Target, a DUF2170 family protein from Alphaproteobacteria: MSARQIPWTLHELKEALERSASFAENEVHCALSETQPDVLEVQLRSAGEITLFLTVGETQILTTTVLWPRDLQDDPAAFEAMMLRNHKKLLPLCALSIDEVDGKEYYELFGAMSVRSTLNSVETELRTIANSALELAADVGPRAGVV

Starting binder, a nanobody: EVQLVESGGGLVQAGGSLRLFCAASGFTSSNYVMAWLRQAPGKRREWVADIFSTGSIDYADSVKDRFTISRDNAKNTVSLQMNSLKPEDTAIYFCARGSPFKYALYGRSDEGLDYWGQGTQVTVSS

Predicted structure:
């Protein structure tokens, strides 16, 4: 599919996602963040309680989702090394990063794409990051193996 | 229930080819790492090839350029095309699956590969 000729604005992207025929009825819920109005919060019904955060800069759409605090991870150095060595095999369209909020570090997944991307590409990115976050948490997160 | 059933083994002369199949049931194989391993008489089980949920593929050095792993999502099967077979390829070949992140973290152990088939015999005569 052709790249979009005009860069997305956050408002345009919100409206497009809300009206997208590629999502099942009530699958997607979008809201501007109450505390950060330049951030779009997206929830997919299939991804449970995961919130995806989108920002639109001059060149890229950045999508992120928070996984868990770094201090809850067993052997963070080994986990981080494994992820760095294996991102390309494990994580389509996204990567693991660490973000700091109020002095506390969190693992997150993030993906970056052109602001001129098609809506279909943005939708694929959202689904892919959400699914990867669920799989990662289930397999190796701090609650992995809990029944 | 999760099951893996291998087929396609048999007797072949050196230089020949065989195609092995692994039929998966009880789960969607494209969401997992699927691996082929083999065990020759009197030897430890060795890894042959794997295919990740992303489609990334790795091969053991001993089979590189001769074997090809592939996945058919419509049939929920994984295949191993084996060309230019040598007597040292004689073994029971096993199909196994693993959760992608566990497999990456723990490798080809019981923690990394959680279900195994019963195996299919491949015998390569000289």
């Amino acid at each position: 599919m052709s790249a979009r000729q005009i860069p997305w604005t956050l408002h345009e992207l919100k409206e497009a996602l809300e009206r997208s025929a590629s999502f099942a009825e009530n699958e997607v819920h979008c809201a501007l963040s109450e505390t950060q109005p330049d951030v779009l919060e997206v929830q997919l019904r299939s991804a449970g309680e995961i919130t995806l955060f989108l920002t639109v800069g001059e060149t890229q759409i950045l999508t992120t989702t928070v996984l868990w605090p770094r201090d809850l991870q067993d052997d963070p150095a080994a986990f981080e090394a494994m992820m760095l060595r294996n991102h390309k095999k494990l994580l389509p369209l996204c990567a693991l990063s660490i973000d700091e909020v109020d002095g506390k570090e969190y693992y997150e997944l993030f993906g970056a794409m052109s602001v001129r991307s098609t809506l279909n590409s943005v939708e694929t990115e959202l689904r892919t990051i959400a699914n990867s976050a669920l799989e990662l948490a289930a397999d190796v997160g701090p609650r992995a193996g809990v029944v | 229930e999760v099951q893996l059933v291998e087929s396609g083994g048999g007797l072949v002369q050196a230089g020949g080819s065989l195609r092995l199949f692994c039929a998966a049931s009880g789960f969607t194989s494209s969401n997992y790492v699927m691996a082929w391993l083999r065990q020759a008489p009197g030897k430890r089980r060795e890894w042959v090839a794997d295919i990740f949920s992303t489609g990334s593929i790795d091969y053991a050095d001993s089979v590189k350029d001769r074997f090809t792993i592939s996945r058919d999502n419509a049939k929920n099967t994984v295949s191993l095309q084996m060309n230019s077979l040598k007597p040292e390829d004689t073994a029971i070949y096993f199909c196994a699956r693993g959760s992608p992140f566990k497999y990456a973290l723990y490798g080809r152990s019981d923690e990394g590969l959680d279900y195994w088939g019963q195996g299919t015999q491949v015998t390569v005569s000289s």

The site is mostly helical and draws on two target stretches, Met82 to Pro92 and Arg127 to Val140; residues named outside these ranges are the binder's. At the start, Phe101 of CDR3 rests on a hydrophobic patch of Met83, Leu90, Leu91, Leu136 and Val140, while Phe52, Thr54, Ser56 and Asp58 of CDR2 surround the target's Lys89. Numbering is sequential along each chain. All structures and outcomes here are computed predictions, untested by experiment.

What happens on mutating Ala104 to His in CDR3? The mutant is superior by the score and becomes the baseline. Histidine keeps alanine's contacts with target Asn86 and Leu90, though it leaves Met82, and Phe101 stops packing against Asp139. A larger, polar side chain may suit the neighboring Asn86.

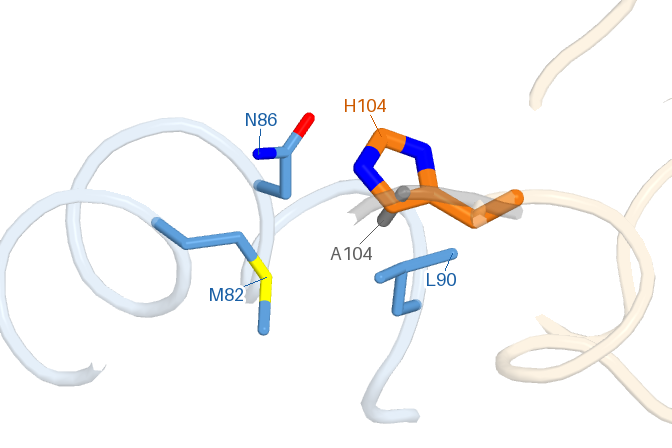
Ala104 to His beside Met82, Asn86 and Leu90, with the old side chain gray, the new one orange and target residues blue. Each close-up shows one of several predicted models, with close polar atoms joined by dashes; the discussion ignores those that don't recur across predictions.

How does Asn31 to Ile in CDR1 fare alongside Lys102 to Arg in CDR3? The pair is predicted to strengthen binding, and both are kept. Asn31 only grazes target Asn131 and Glu135, whereas isoleucine packs against both, plus Pro92 and Ser132. Arginine meets Asp139 as lysine does, and Asp58 loses its salt bridge to Lys89. The added packing is a plausible cause, but neither mutation is tested alone.

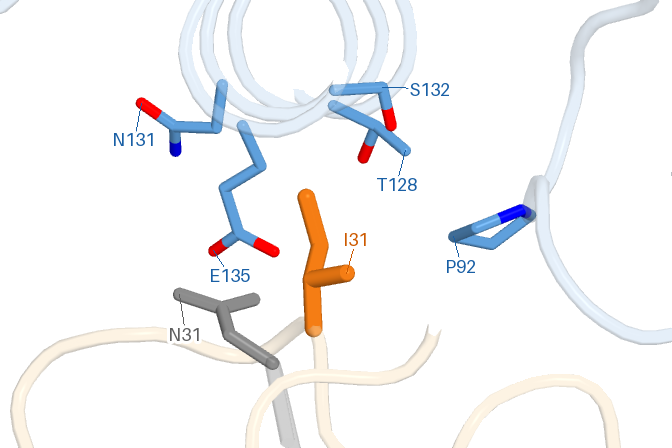
Asn31 to Ile near target Pro92, Asn131, Ser132 and Glu135.

What follows from Phe101 to Trp with Arg102 to Tyr? This mutant is inferior by the score, so the baseline stands. Tryptophan still covers the hydrophobic patch, but neither new residue packs against target Asp139, and tyrosine finds no lasting partner. Removing a positive charge beside that aspartate may contribute.

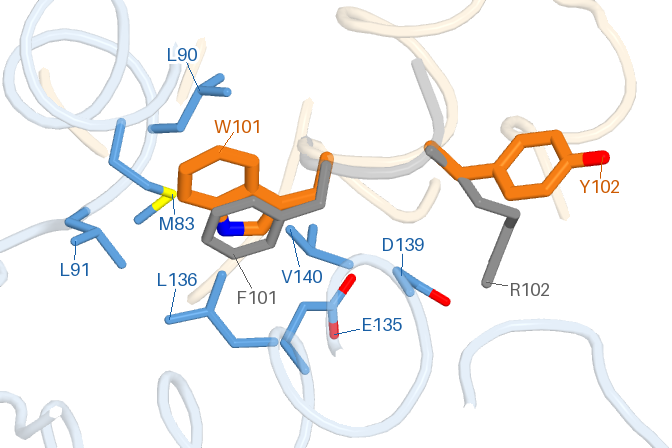
Phe101 to Trp and Arg102 to Tyr near target Met83, Leu90, Leu136 and Asp139.

In CDR2, what do Thr54 to Asn and Ser56 to Gln do? Predicted binding weakens greatly. In the baseline, Thr54 hydrogen-bonds to the backbone of target Lys89 and lies against Leu91 and Pro92, while Ser56 touches Lys89. The mutant cannot be placed reliably, so a poor fit of the longer side chains is only an inference.

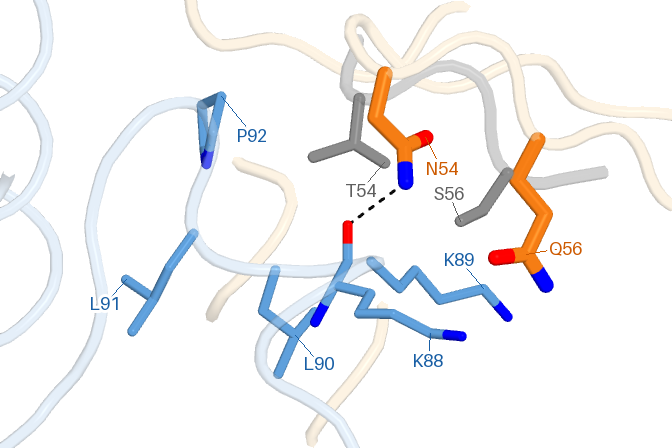
Thr54 to Asn and Ser56 to Gln beside target Lys88 through Pro92.

Suppose CDR1 takes Ser29 to Phe and Ile31 to Phe: what then? By the score, the result is inferior. Phe29 makes no stable contact, and Phe31 reaches target Thr128 and Asn131 but gives up Pro92, Ser132 and Glu135. A flat ring may fit here less well than branched isoleucine.

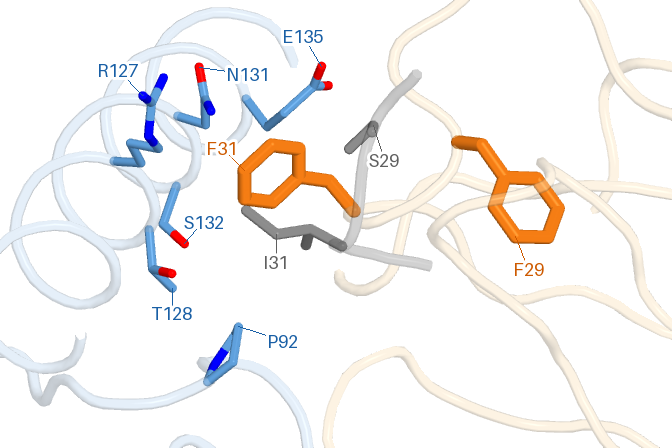
Ser29 to Phe and Ile31 to Phe near target Pro92, Thr128, Asn131 and Glu135.

What is the effect of His104 to Ser alone? It is predicted to weaken binding sharply. The baseline histidine lies against target Met82, Asn86 and Leu90, while serine merely brushes Met82, Lys89 and Leu90. Phe101 also loses Val140. Polarity without the ring's bulk seems insufficient.

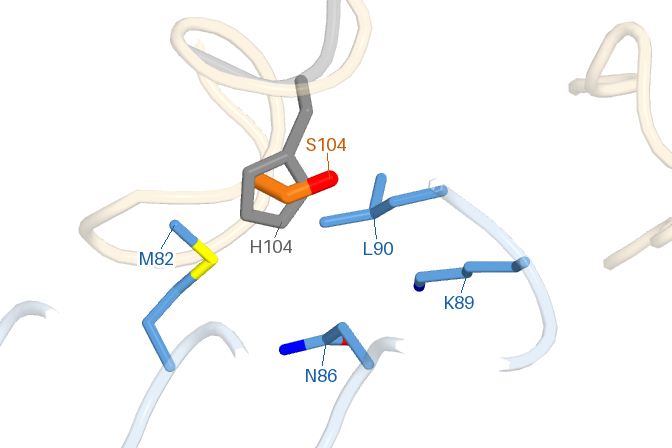
His104 to Ser beside target Met82, Asn86, Lys89 and Leu90.

How does Phe52 to Asp in CDR2 combine with Pro100 to Met in CDR3? The mutant is far inferior by the score. Asp52 forms a salt bridge with target Lys89, and Met100 takes up the packing against Lys89 and Leu90 that Phe52 supplies in the baseline. However, the binder shifts, losing Thr54's backbone hydrogen bond and Ile31's contacts with Pro92 and Asn131. The new charge pair apparently cannot compensate.

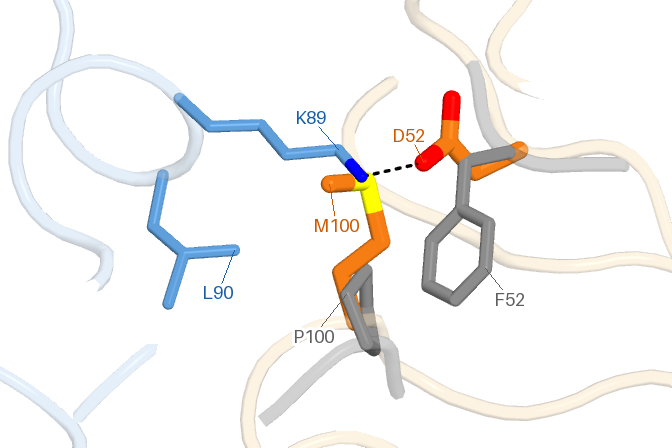
Phe52 to Asp and Pro100 to Met at target Lys89 and Leu90, with the old binder laid onto the new pose.

What about Ile31 to Lys together with Ser99 to Asn in CDR3? Binding is predicted to be much weaker. Asn99 preserves serine's hydrogen bond to target Asp139, but Lys31 holds none of isoleucine's contacts. That makes position 31 the likelier cause, although the pair does not isolate it.

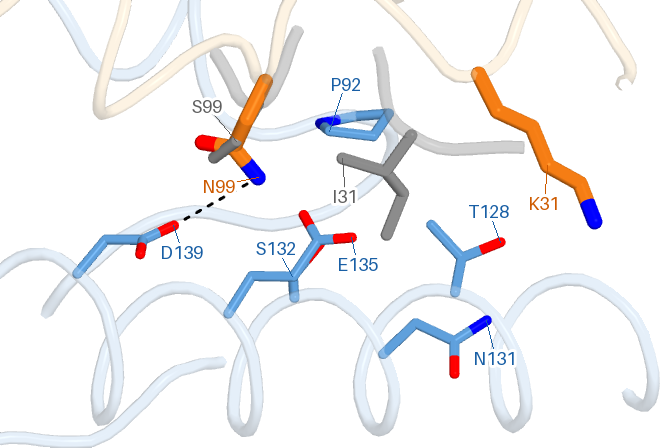
Ile31 to Lys and Ser99 to Asn near target Pro92, Asn131, Glu135 and Asp139.

Where do Thr54 to Leu and Phe101 to Val leave the design? It falls far below the baseline by the score, with no dependable model of the complex. Leucine lacks threonine's hydroxyl, and valine has less reach into the target's hydrophobic patch than phenylalanine. Either could matter.

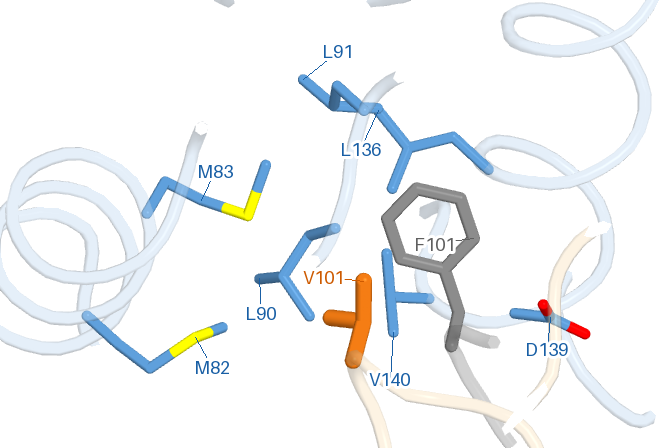
Phe101 to Val among target Met83, Leu90, Leu91, Leu136 and Val140.

What does Ser53 to Phe do in CDR2? It greatly weakens predicted binding. Serine only skims target Pro92, and the mutant has no trustworthy placement. Light contact need not mean there is room for a ring.

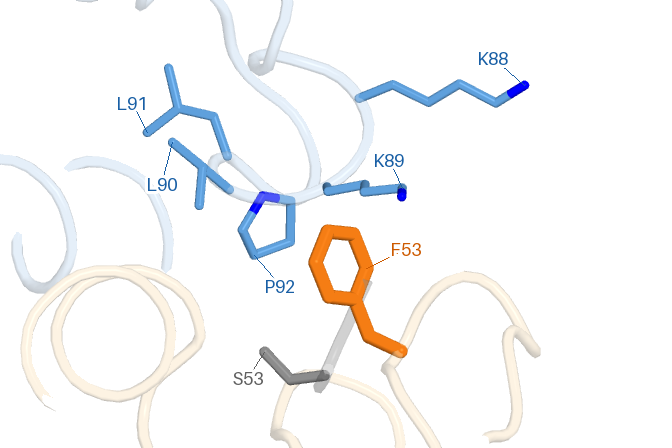
Ser53 to Phe beside target Lys88 through Pro92.

How do Ser29 to His and Ile31 to Leu compare with the baseline? They are inferior by the score. His29 has no consistent partner, and Leu31 retains only target Asn131. Since leucine and isoleucine are equal in size and both hydrophobic, the lost packing suggests that the position of the branch matters.

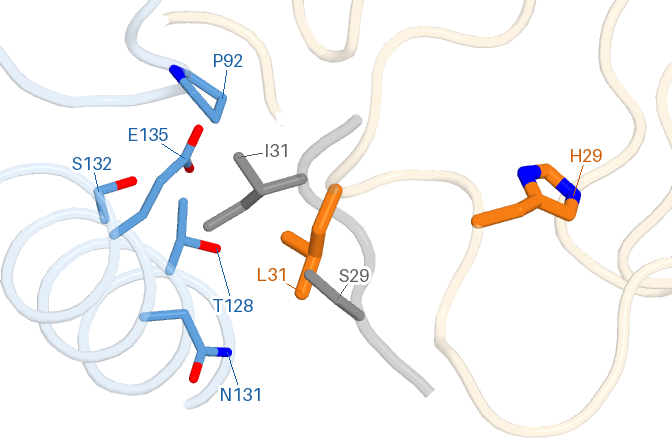
Ser29 to His and Ile31 to Leu near target Pro92, Asn131, Ser132 and Glu135.

And what of Ser53 to Tyr? A large weakening of binding is predicted. Tyrosine hydrogen-bonds to the backbone of target Leu90 and packs against Leu90 and Pro92, but Ile31 loses Pro92, Thr54 loses Leu91 and Phe101 loses Met83. Taken with the phenylalanine mutant, this suggests that bulk at 53 unsettles the surrounding interface.

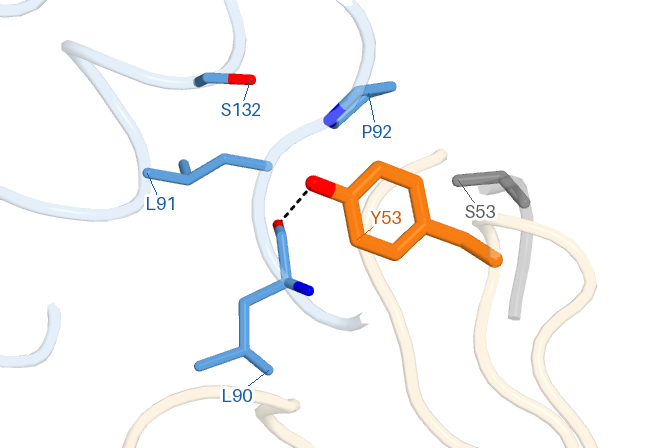
Ser53 to Tyr beside target Leu90, Leu91, Pro92 and Ser132.

What comes of Ser30 to Asn in CDR1 with Pro100 to Ala? The mutant is superior by the score and becomes the baseline. Unlike the unengaged serine, Asn30 hydrogen-bonds to the backbone of target Thr128, and the backbones of Asn30 and Ile31 both bond to Glu135. Ile31 trades Pro92 and Asn131 for Leu91. Ala100, like proline, hardly meets the target, though it may relax CDR3, so the credit cannot be divided.

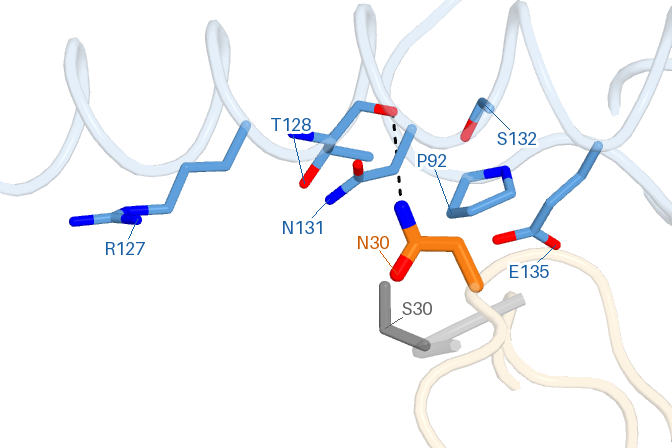
Ser30 to Asn near target Thr128 and Glu135, with the old binder laid onto the new pose.

How does this baseline respond to Thr54 to Met and Ser99 to His? Predicted binding drops steeply, and no reliable pose emerges. The original residues hydrogen-bond to the target's Lys89 backbone and to Asp139, respectively, and bulkier replacements may be unable to do so.

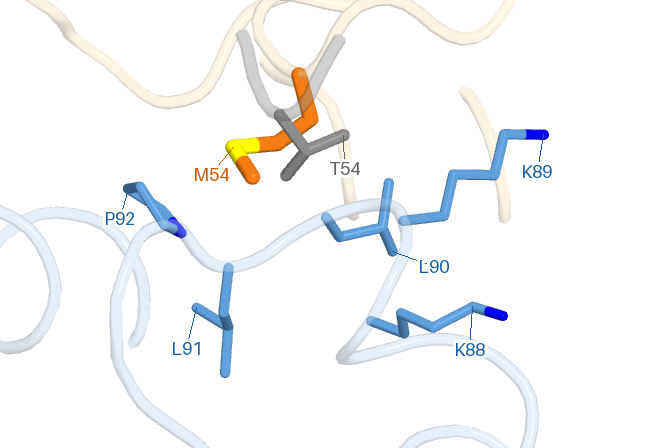
Thr54 to Met beside target Lys88 through Pro92.

What results from Asp58 to Tyr in CDR2? The mutation is predicted to weaken binding. In the current baseline, Asp58 again forms a salt bridge with target Lys89, whereas tyrosine simply leans on that lysine. Charge pairing appears more useful here than packing.

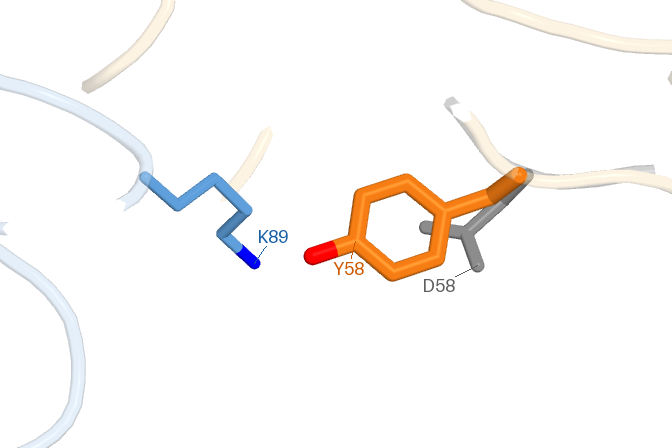
Asp58 to Tyr beside target Lys89.

What does Arg108 to Glu change in CDR3? The score is essentially level, and the baseline keeps arginine. Glutamate replaces a positive charge near target Lys89 with a salt bridge, which looks favorable, so the contacts do not explain the result.

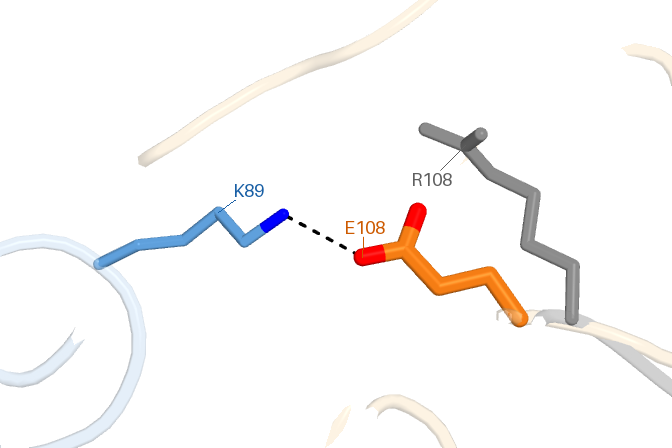
Arg108 to Glu beside target Lys89.

The best design carries Ser30 to Asn, Asn31 to Ile, Pro100 to Ala, Lys102 to Arg and Ala104 to His. It is far superior to the start by the score, and its interface is predicted with moderate confidence.

Its sequence: EVQLVESGGGLVQAGGSLRLFCAASGFTSNIYVMAWLRQAPGKRREWVADIFSTGSIDYADSVKDRFTISRDNAKNTVSLQMNSLKPEDTAIYFCARGSAFRYHLYGRSDEGLDYWGQGTQVTVSS

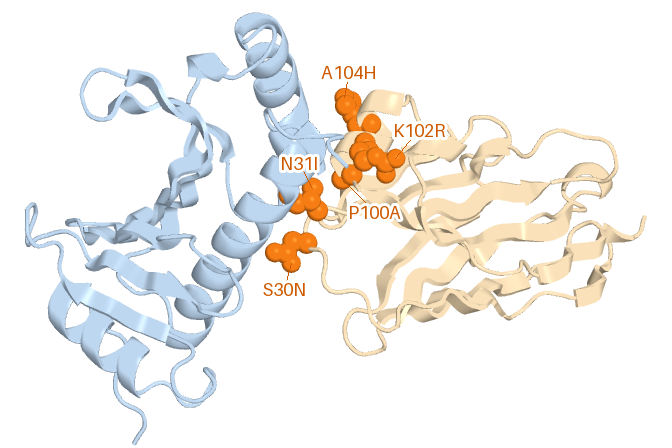
The whole final complex, with the target pale blue, the binder pale orange and the mutated side chains as orange spheres.

For this target, the predictions favor a binder with phenylalanine at 101 on the hydrophobic patch, histidine at 104 against Asn86 and Leu90, and Ser99 and a positive residue at 102 beside Asp139. Around the target's Lys89, they favor an aromatic ring at 52, threonine at 54 for the backbone hydrogen bond, and an acid at 58. In CDR1, they favor a hydrogen-bonding asparagine at 30 and isoleucine at 31. Of these preferences, only those at 58 and 104 rest on single mutations.

The predictions argue against aromatic residues at 53, serine at 104 and, from paired mutations, longer side chains at 54. They also discourage gaining a salt bridge or hydrogen bond at the expense of the packing already in place.